We start with a nanobody modelled against a hydrogenase maturation protease. Every structure and every verdict on binding here comes from prediction, not measurement.

The target sequence: MSDVVIGLGNPLLGDDGVGIEVASIIEKEMPHINVKKACVGGMTLAEMVAGYKRAIIIDGIEGEGEGEVVEIDIKNLKARSMVGHDVDFATAVKILSRITKMPDIKILGIKIGKSCWKEGLSPKIKATIPKVVEKVKEILEDGHGFTG

The starting nanobody: EVQLLESGGGLVQPGGSLRLSCAASGRTSNIQLQGWFRQAPGKGREFVATILLIFGRLYYGDSVKGRFTISRDNSKNTAYLQMNSLRAEDTAVYYCAALALDPDNDDPGSLTDYWGQGTQVTVSS

Co-folded model of the target and the binder:
Amino acid sequence: MSDVVIGLGNPLLGDDGVGIEVASIIEKEMPHINVKKACVGGMTLAEMVAGYKRAIIIDGIEGEGEGEVVEIDIKNLKARSMVGHDVDFATAVKILSRITKMPDIKILGIKIGKSCWKEGLSPKIKATIPKVVEKVKEILEDGHGFTG
Amino acid sequence: EVQLLESGGGLVQPGGSLRLSCAASGRTSNIQLQGWFRQAPGKGREFVATILLIFGRLYYGDSVKGRFTISRDNSKNTAYLQMNSLRAEDTAVYYCAALALDPDNDDPGSLTDYWGQGTQVTVSS
Repeated sequence: MSDVVIGLGNPLLGDDGVGIEVASIIEKEMPHINVKKACVGGMTLAEMVAGYKRAIIIDGIEGEGEGEVVEIDIKNLKARSMVGHDVDFATAVKILSRITKMPDIKILGIKIGKSCWKEGLSPKIKATIPKVVEKVKEILEDGHGFTG
Repeated sequence: EVQLLESGGGLVQPGGSLRLSCAASGRTSNIQLQGWFRQAPGKGREFVATILLIFGRLYYGDSVKGRFTISRDNSKNTAYLQMNSLRAEDTAVYYCAALALDPDNDDPGSLTDYWGQGTQVTVSS
């Protein structure tokens, strides 16, 4: 079983695209790593990580402390699903664990400002990307990275 | 609560086919998975197939892919397992199972497993 890196976000909403950009850099710099980029949540996201050994999910989160990088509790990953009966990501992982192997999951949140219709990341968020990329690499190389 | 009523088992020759049914009743709106596990004599329970009711996605165990097909009639809350190209190793008790959210639990995302009584499938010459 292998590792996967998931970049979440919408590149058309400014800094909400930060997870996508980090994932793109990992894909380029570590071409042997499975990398996926999407704007999904809930069960769809749980299915994307199913079967991997470890999953690193990278997402922008609105809040104070713009540029700060934090580990997000799985229960707090923001909703991105559209269907009326979808479950949150944490519940989706529990459901799928009954029928398939689910990974150890780490979620990196990058604090961002308010999202708006705009392509491209703000200079402040662009400046955080090298730090996030190095954290992802440390986690993938085992024995390095942030742990609880 | 959810009740599961199973039917459709029996004796069949190798290469034959059977169709299992599993009707759910009761508090069915919270069901997330509905499908089958099986247990052969002296073995643990093995995942066979399920419908993930969100988006109607289908999952199959590796040993049955390409031979078994699961489907659901949502108006009857009934799942069907079409078993084709049956082999001796498919002989087992097949249990319908459902996994449902518990809306009365204070812990969001709390889940409850429901099981049918099981139906025997025997593949023999």

Residues are numbered sequentially along each chain, not by an antibody scheme. The nanobody sits across two helical stretches of the target and a neighbouring loop. From CDR2, Leu52 and Ile54 cover the target's Met43, while Arg57 and Tyr59 engage its Glu47. The binder's Gln32, Leu33, Phe47, Thr50, Leu99 and Leu111 gather around the target's Ile95 and Ile99, and Asp113 in CDR3 forms a salt bridge with the target's Arg98. This is our initial baseline, the design to beat.

## Design 1

The binder bearing Arg57→Glu and Asp107→Ala is predicted to stick to the target about as well as the baseline. Position 57 trades its salt bridge with the target's Glu47 for a nearby like charge, and position 107 has no lasting contact either way. In CDR3, however, Pro108 now meets the target's Asp88, and the Gly109 backbone hydrogen-bonds to its Thr91. Those gains may offset the loss, or the bridge may matter little. We keep the baseline.

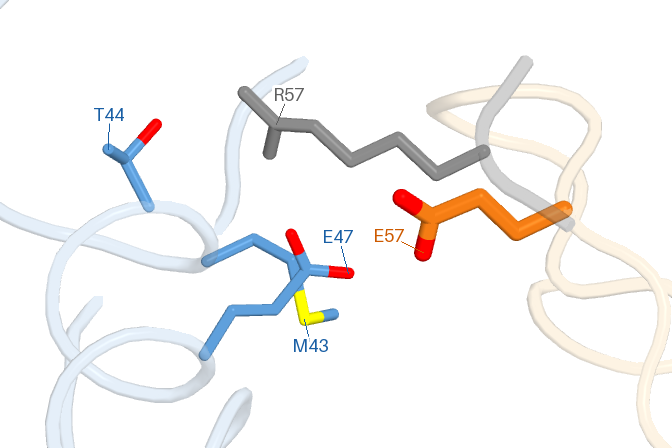
Arg57→Glu beside the target's Met43, Thr44 and Glu47, with the old side chain gray, the new one orange and target residues blue. In every panel, a dashed line is a polar contact in that particular model; only those that persist from model to model count as bonds in the text.

## Design 2

Together, Leu52→Thr and Gly109→Tyr are predicted to reduce affinity sharply. The model cannot place this binder with confidence, so we have only the old contacts to go on. Threonine offers the target's Met43 less nonpolar surface than leucine, and tyrosine adds a large ring where glycine just brushed its Thr91 and Lys94. Either could be responsible.

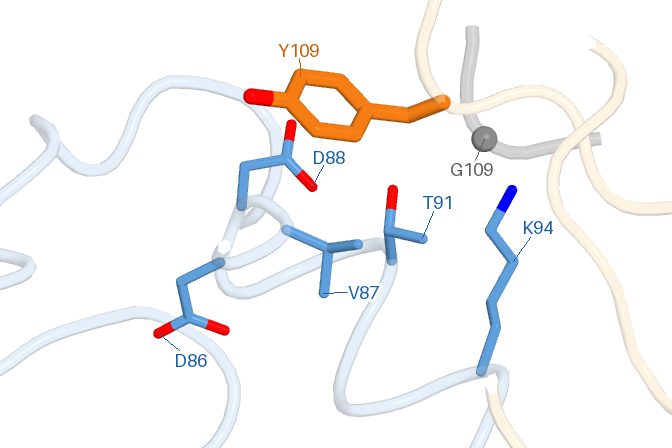
Gly109→Tyr with the target's Asp86, Val87, Asp88, Thr91 and Lys94.

## Design 3

How do Leu33→Ile and Leu111→Tyr compare with the baseline? Predicted binding is far weaker, and no reliable pose emerges. Both leucines rested on the target's Ile95, with Leu33 also reaching Ile99 and Leu111 reaching Lys94. Perhaps this patch is particular about shape, since isoleucine branches closer to the backbone and tyrosine is bulkier.

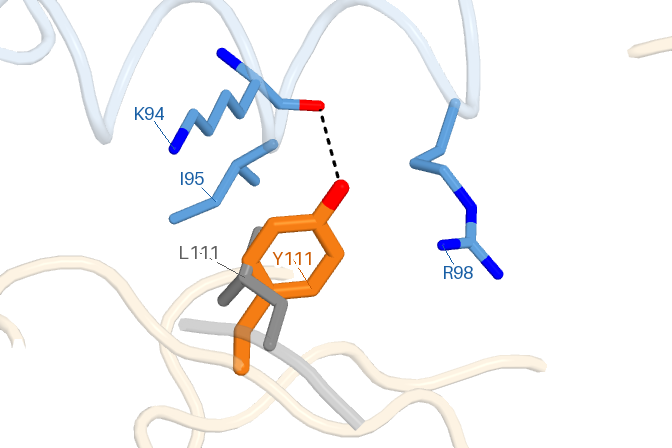
Leu111→Tyr with the target's Lys94, Ile95 and Arg98.

## Design 4

Compared with the baseline, the binder carrying Phe55→Leu and Gly109→Pro shows a gain in predicted affinity. Phe55 only grazed the target's Thr44, whereas leucine settles against Met43 and Glu47. Pro109 lies against the target's Thr91 and makes a backbone hydrogen bond to Lys94, and the binder's Leu52 now reaches the target's Leu96. Leucine may fit better and proline may steady CDR3, though we cannot divide the credit. Both replacements enter the baseline.

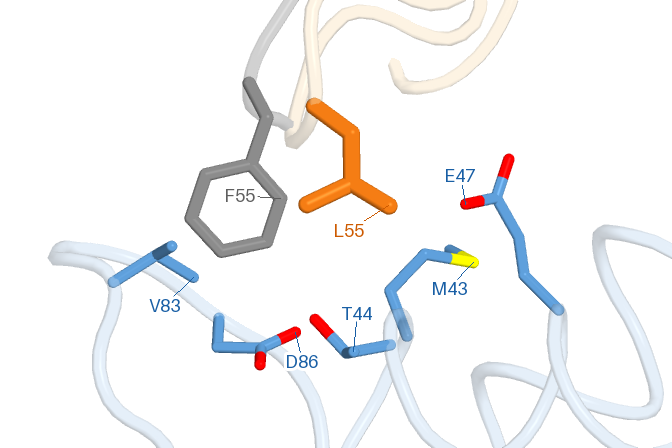
Phe55→Leu with the target's Met43, Thr44, Glu47, Val83 and Asp86.

## Design 5

With Ile54→Ala and Gly56→Asp, the binder is expected to hold on about as well as the baseline. Alanine still touches the target's Met43 but no longer reaches Asp86 or Val87. Position 56 stays clear of the interface. The lost packing seems affordable in this pairing, but neither replacement is kept.

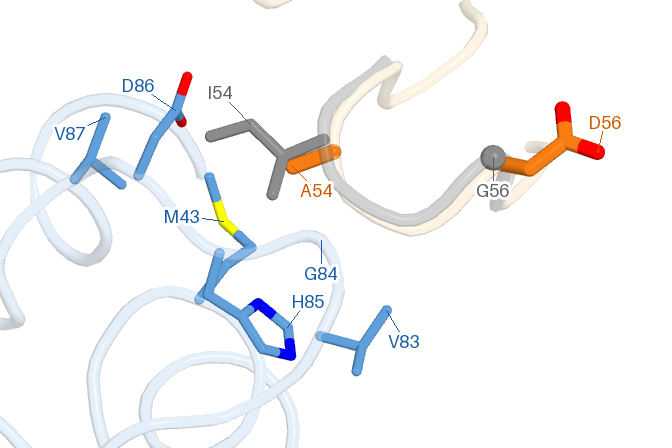
Ile54→Ala and Gly56→Asp with the target's Met43 and its loop from Val83 to Val87.

## Design 6

The combination of Tyr59→Ala and Pro109→Ala brings a large drop in computed affinity. Tyr59 spanned both target helices, hydrogen-bonding to Glu47 and leaning on Ile99. Alanine loses that bond and hardly reaches Ile99, which the binder's Phe47 also leaves. Ala109 keeps the target's Thr91 but gives up the bond to Lys94. Two separate attachments loosen at once, which plausibly explains the drop.

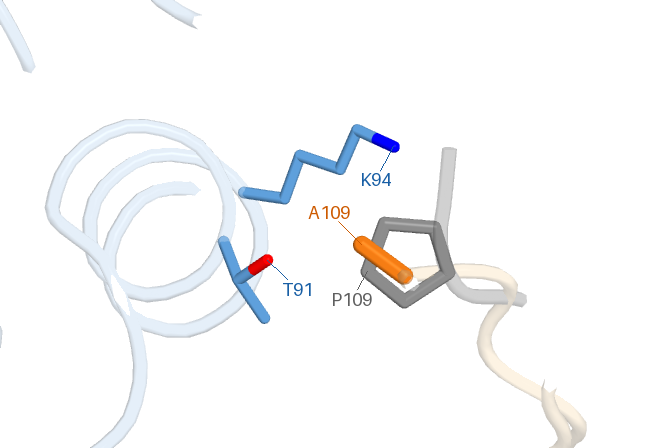
Pro109→Ala with the target's Thr91 and Lys94.

## Design 7

Set Leu52→Phe and Leu99→Asn against the baseline, and the prediction is much weaker binding. Phenylalanine keeps the target's Met43 but loses Glu47 and Leu96, while polar asparagine only skims the Ile95 and Arg98 that leucine covered. The binder's Leu33 and Ile54 lose packing too. New contacts from its Arg57 and Tyr59 apparently cannot make up for the poorer nonpolar fit.

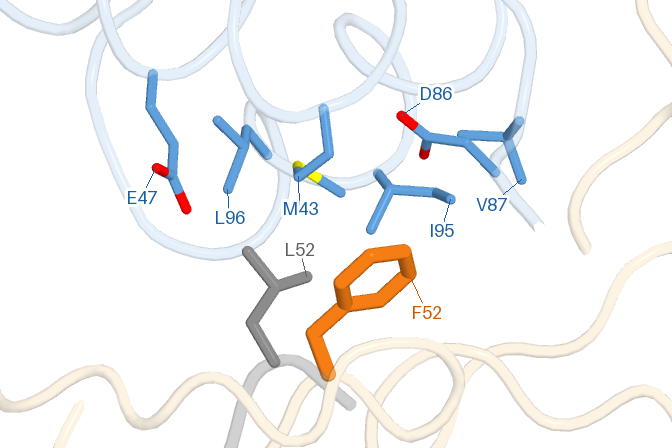
Leu52→Phe among the target's Met43, Glu47, Val87, Ile95 and Leu96.

## Design 8

Relative to the baseline, the binder carrying Leu111→Gln and Asp113→Tyr shows a steep loss of predicted affinity. Its placement is uncertain. Glutamine puts a polar group where leucine met the target's Ile95 and Lys94, and tyrosine lacks the charge that paired with Arg98. Either change could undermine CDR3's grip on this helix.

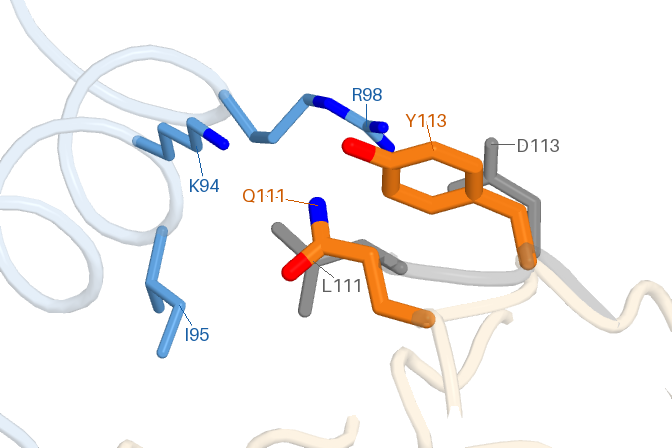
Leu111→Gln and Asp113→Tyr, laid onto the earlier design's pose, with the target's Lys94, Ile95 and Arg98.

## Design 9

The binder bearing Thr50→Leu and Tyr59→Arg is predicted to stick less well than the baseline. Leu50 touches the target's Ile99, as threonine did. Arg59 hydrogen-bonds to that residue's backbone, instead of packing against it and bonding to Glu47. The binder's Phe47, Leu52 and Leu55 each lose packing. CDR3 gains some, but brings Asp107 near the target's like-charged Asp88. Arginine seems an incomplete substitute for tyrosine, although Leu50 may share the blame.

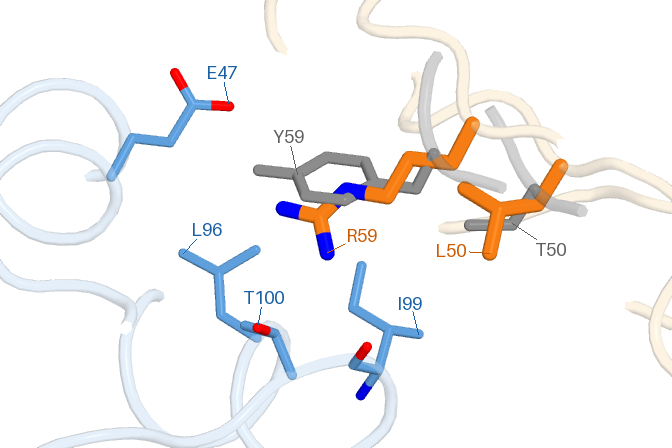
Tyr59→Arg and Thr50→Leu with the target's Glu47, Leu96, Ile99 and Thr100.

## Design 10

Pairing Leu33→Ile with Ile54→Ala greatly reduces predicted affinity, and leaves no trustworthy pose. Ala54 was tolerated in design 5, whereas Ile33 has now appeared in two steep losses. That points toward position 33 and its fit against the target's Ile95 and Ile99, though it is not tested alone.

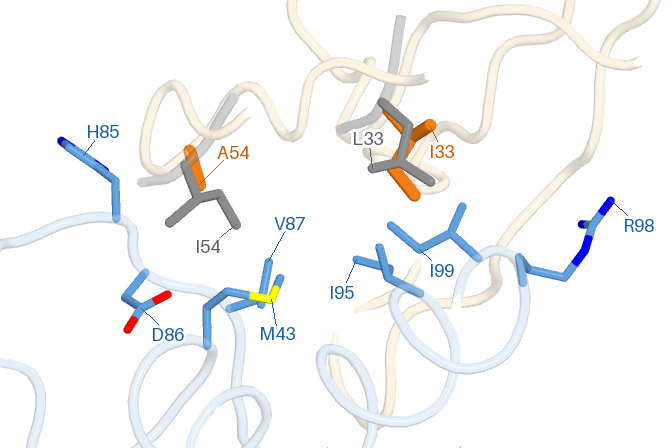
Leu33→Ile and Ile54→Ala with target residues including Met43, Val87, Ile95 and Ile99.

## Design 11

Next to the baseline, Tyr59→Val with Leu111→Phe is computed to bind far more weakly. The model settles on no dependable arrangement. Valine's side chain cannot hydrogen-bond to the target's Glu47, and phenylalanine brings a rigid ring to leucine's place beside Lys94 and Ile95. Being hydrophobic is apparently not enough for at least one of these positions.

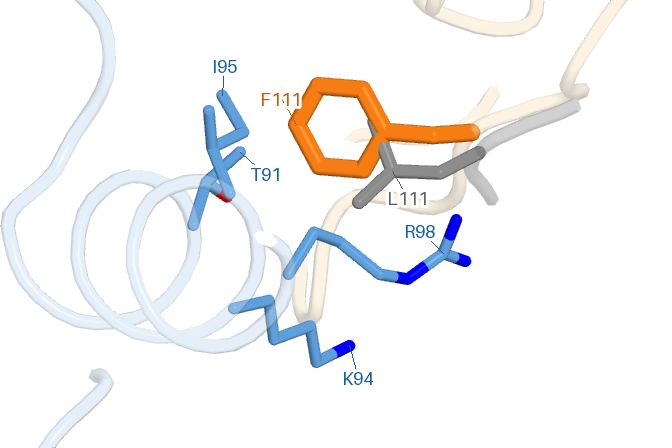
Leu111→Phe, laid onto the earlier design's pose, with the target's Thr91, Lys94, Ile95 and Arg98.

## Design 12

The binder carrying Ile54→Ala and Asp102→Phe loses predicted affinity relative to the baseline. Ala54 again keeps the target's Met43 and lets go of Asp86 and Val87. Position 102 makes no consistent contact before or after, while the binder's Leu101 gains the target's Thr91. Phe102 might disturb CDR3 indirectly, but the contacts do not explain why this outcome differs from design 5.

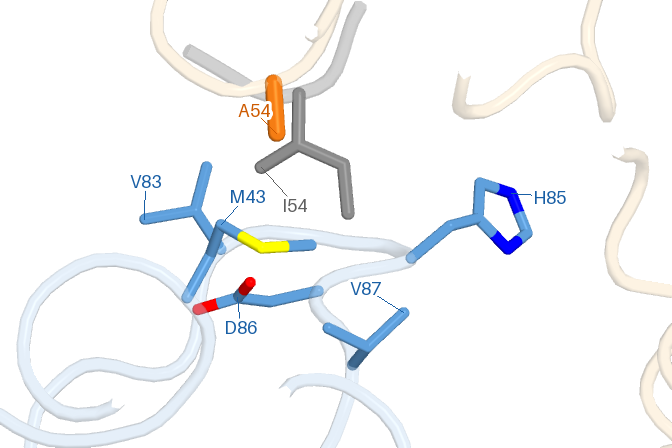
Ile54→Ala with the target's Met43, Val83, His85, Asp86 and Val87.

## Design 13

With Leu58→Pro and Asn105→Ser, the binder is predicted to stick better than the baseline. Neither position makes steady contact with the target, before or after, and the binder's Phe47 even comes away from the target's Ile99. So the contacts offer no explanation, and an effect on loop shape is only a guess. We carry both replacements forward as part of the baseline.

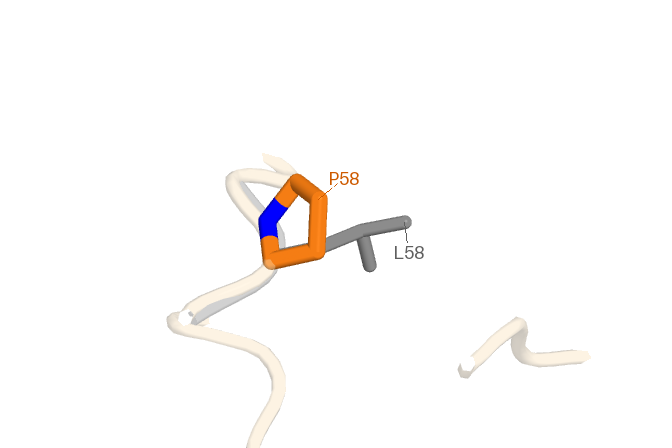
Leu58→Pro, with no target residue close enough to be drawn.

## Design 14

Leu101→Asn with Ser110→Asn is a strongly affinity-reducing change in the model. Leu101 lightly touched the target's Val87 and Thr91, and Ser110 its Lys94. Neither asparagine holds a contact. Farther away, the binder's Leu33, Leu52 and Ile54 lose their packing on the target's Ile99, Leu96 and Met43, respectively, despite some new contacts nearby. These peripheral residues may help position the whole binding surface.

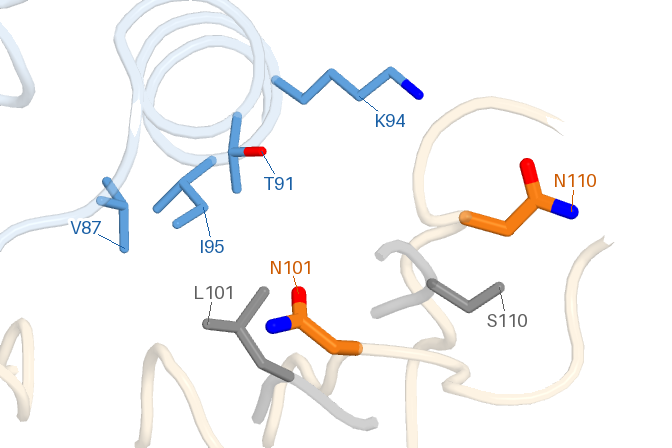
Leu101→Asn and Ser110→Asn with the target's Val87, Thr91, Lys94 and Ile95.

## Design 15

And Leu111→Ser with Asp113→Tyr, against the baseline? Far weaker by prediction, with no convincing pose. Small, polar serine is poorly suited to covering the target's Ile95, and tyrosine again removes the charge facing Arg98. Because this design shares Tyr113 with design 8, we still cannot separate the two positions.

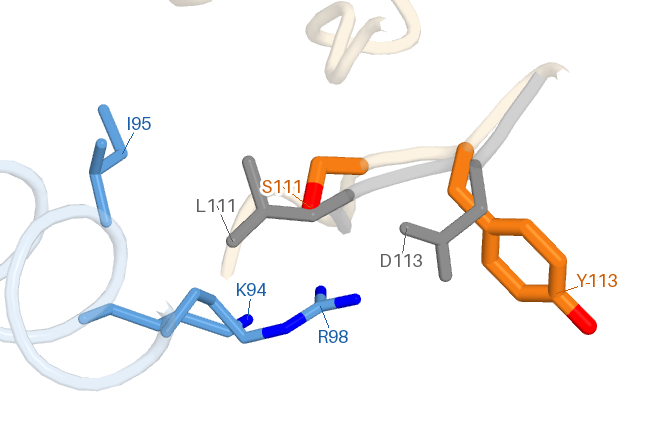
Leu111→Ser and Asp113→Tyr, laid onto the earlier design's pose, with the target's Lys94, Ile95 and Arg98.

## Design 16

In comparison with the baseline, Ile54→Tyr and Pro109→Gln give a loss of predicted affinity. Tyrosine keeps the target's Met43 and Asp86 but trades Val87 for Val83. Glutamine retains Thr91 and the backbone bond to Lys94, and adds Ala90. The binder's Phe47 regains the target's Ile99, while Leu52 loses Leu96. Extra reach does not pay here, perhaps because the fit shifts or proline's rigidity is missed.

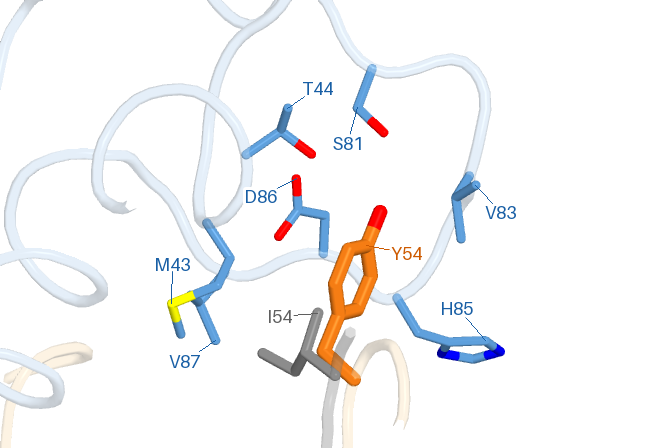
Ile54→Tyr with target residues including Met43, Val83, Asp86 and Val87.

## Design 17

The binder bearing Ile54→Val and Pro58→Leu is expected to stick less well than the baseline. The shorter valine keeps the target's Met43 and Asp86 but misses Val87, and restored Leu58 stays off the interface. The binder's Phe47 returns to the target's Ile99, but Pro109 loses its bond to Lys94. Since even alanine was once tolerated at 54, undoing Pro58 may be part of the cost.

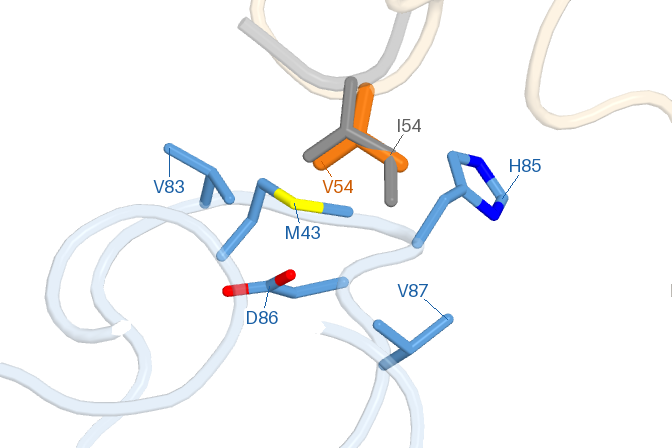
Ile54→Val with the target's Met43, Val83, His85, Asp86 and Val87.

## Design 18

Combined, Leu52→Phe and Ile54→Arg cut predicted affinity severely, and the binder has no well-defined position. Both original residues lay against the target's Met43. Arginine might seem a match for the target's Asp86, but it also brings charge to a largely nonpolar spot. Phe52 featured in design 7's large loss too, so either replacement is suspect.

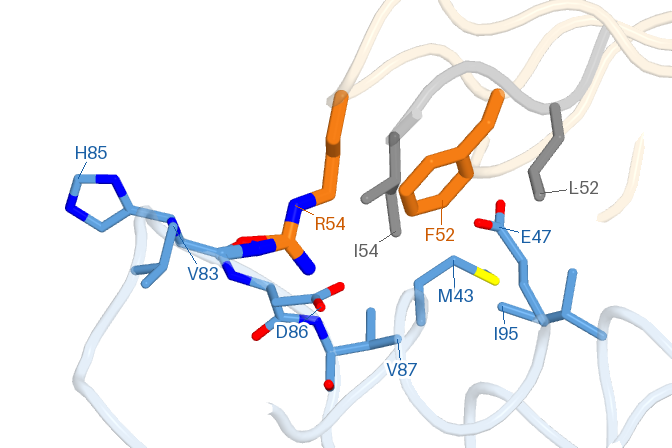
Ile54→Arg and Leu52→Phe with target residues including Met43, Asp86, Val87 and Ile95.

## The overall result

The best is design 13, which differs from the start by Phe55→Leu, Leu58→Pro, Asn105→Ser and Gly109→Pro. It is predicted to bind far better than the starting nanobody, with moderate confidence in the modelled interface.

Its sequence: EVQLLESGGGLVQPGGSLRLSCAASGRTSNIQLQGWFRQAPGKGREFVATILLILGRPYYGDSVKGRFTISRDNSKNTAYLQMNSLRAEDTAVYYCAALALDPDSDDPPSLTDYWGQGTQVTVSS

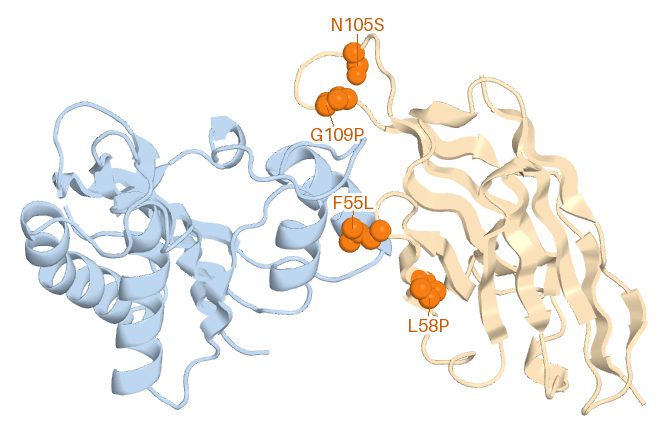
The whole final complex, with the target pale blue, the binder pale orange and the side chains that differ from the start as orange spheres.

So what does this target want? Replacements came in pairs, so each preference is an inference. The predictions favor aliphatic side chains of the right shape: binder leucines at 33, 99 and 111 around the target's Ile95, and at 52 and 55 against its Met43. Isoleucine at 54 extends that packing to the target's Val87, though this position seems more forgiving.

Around that core, they favor the binder's Tyr59 spanning the target's Glu47 and Ile99, Pro109 against its Thr91 and Lys94, and Asp113 opposite its Arg98. The salt bridge from the binder's Arg57 looks more negotiable. Pro58 and Ser105 are favored as a pair, without touching the target.

The predictions argue against aromatic or polar residues at binder positions 52 and 111, isoleucine at 33, asparagine at 99, paired asparagines at 101 and 110, and giving up the tyrosine at 59. On this surface, they favor close fit over added bulk.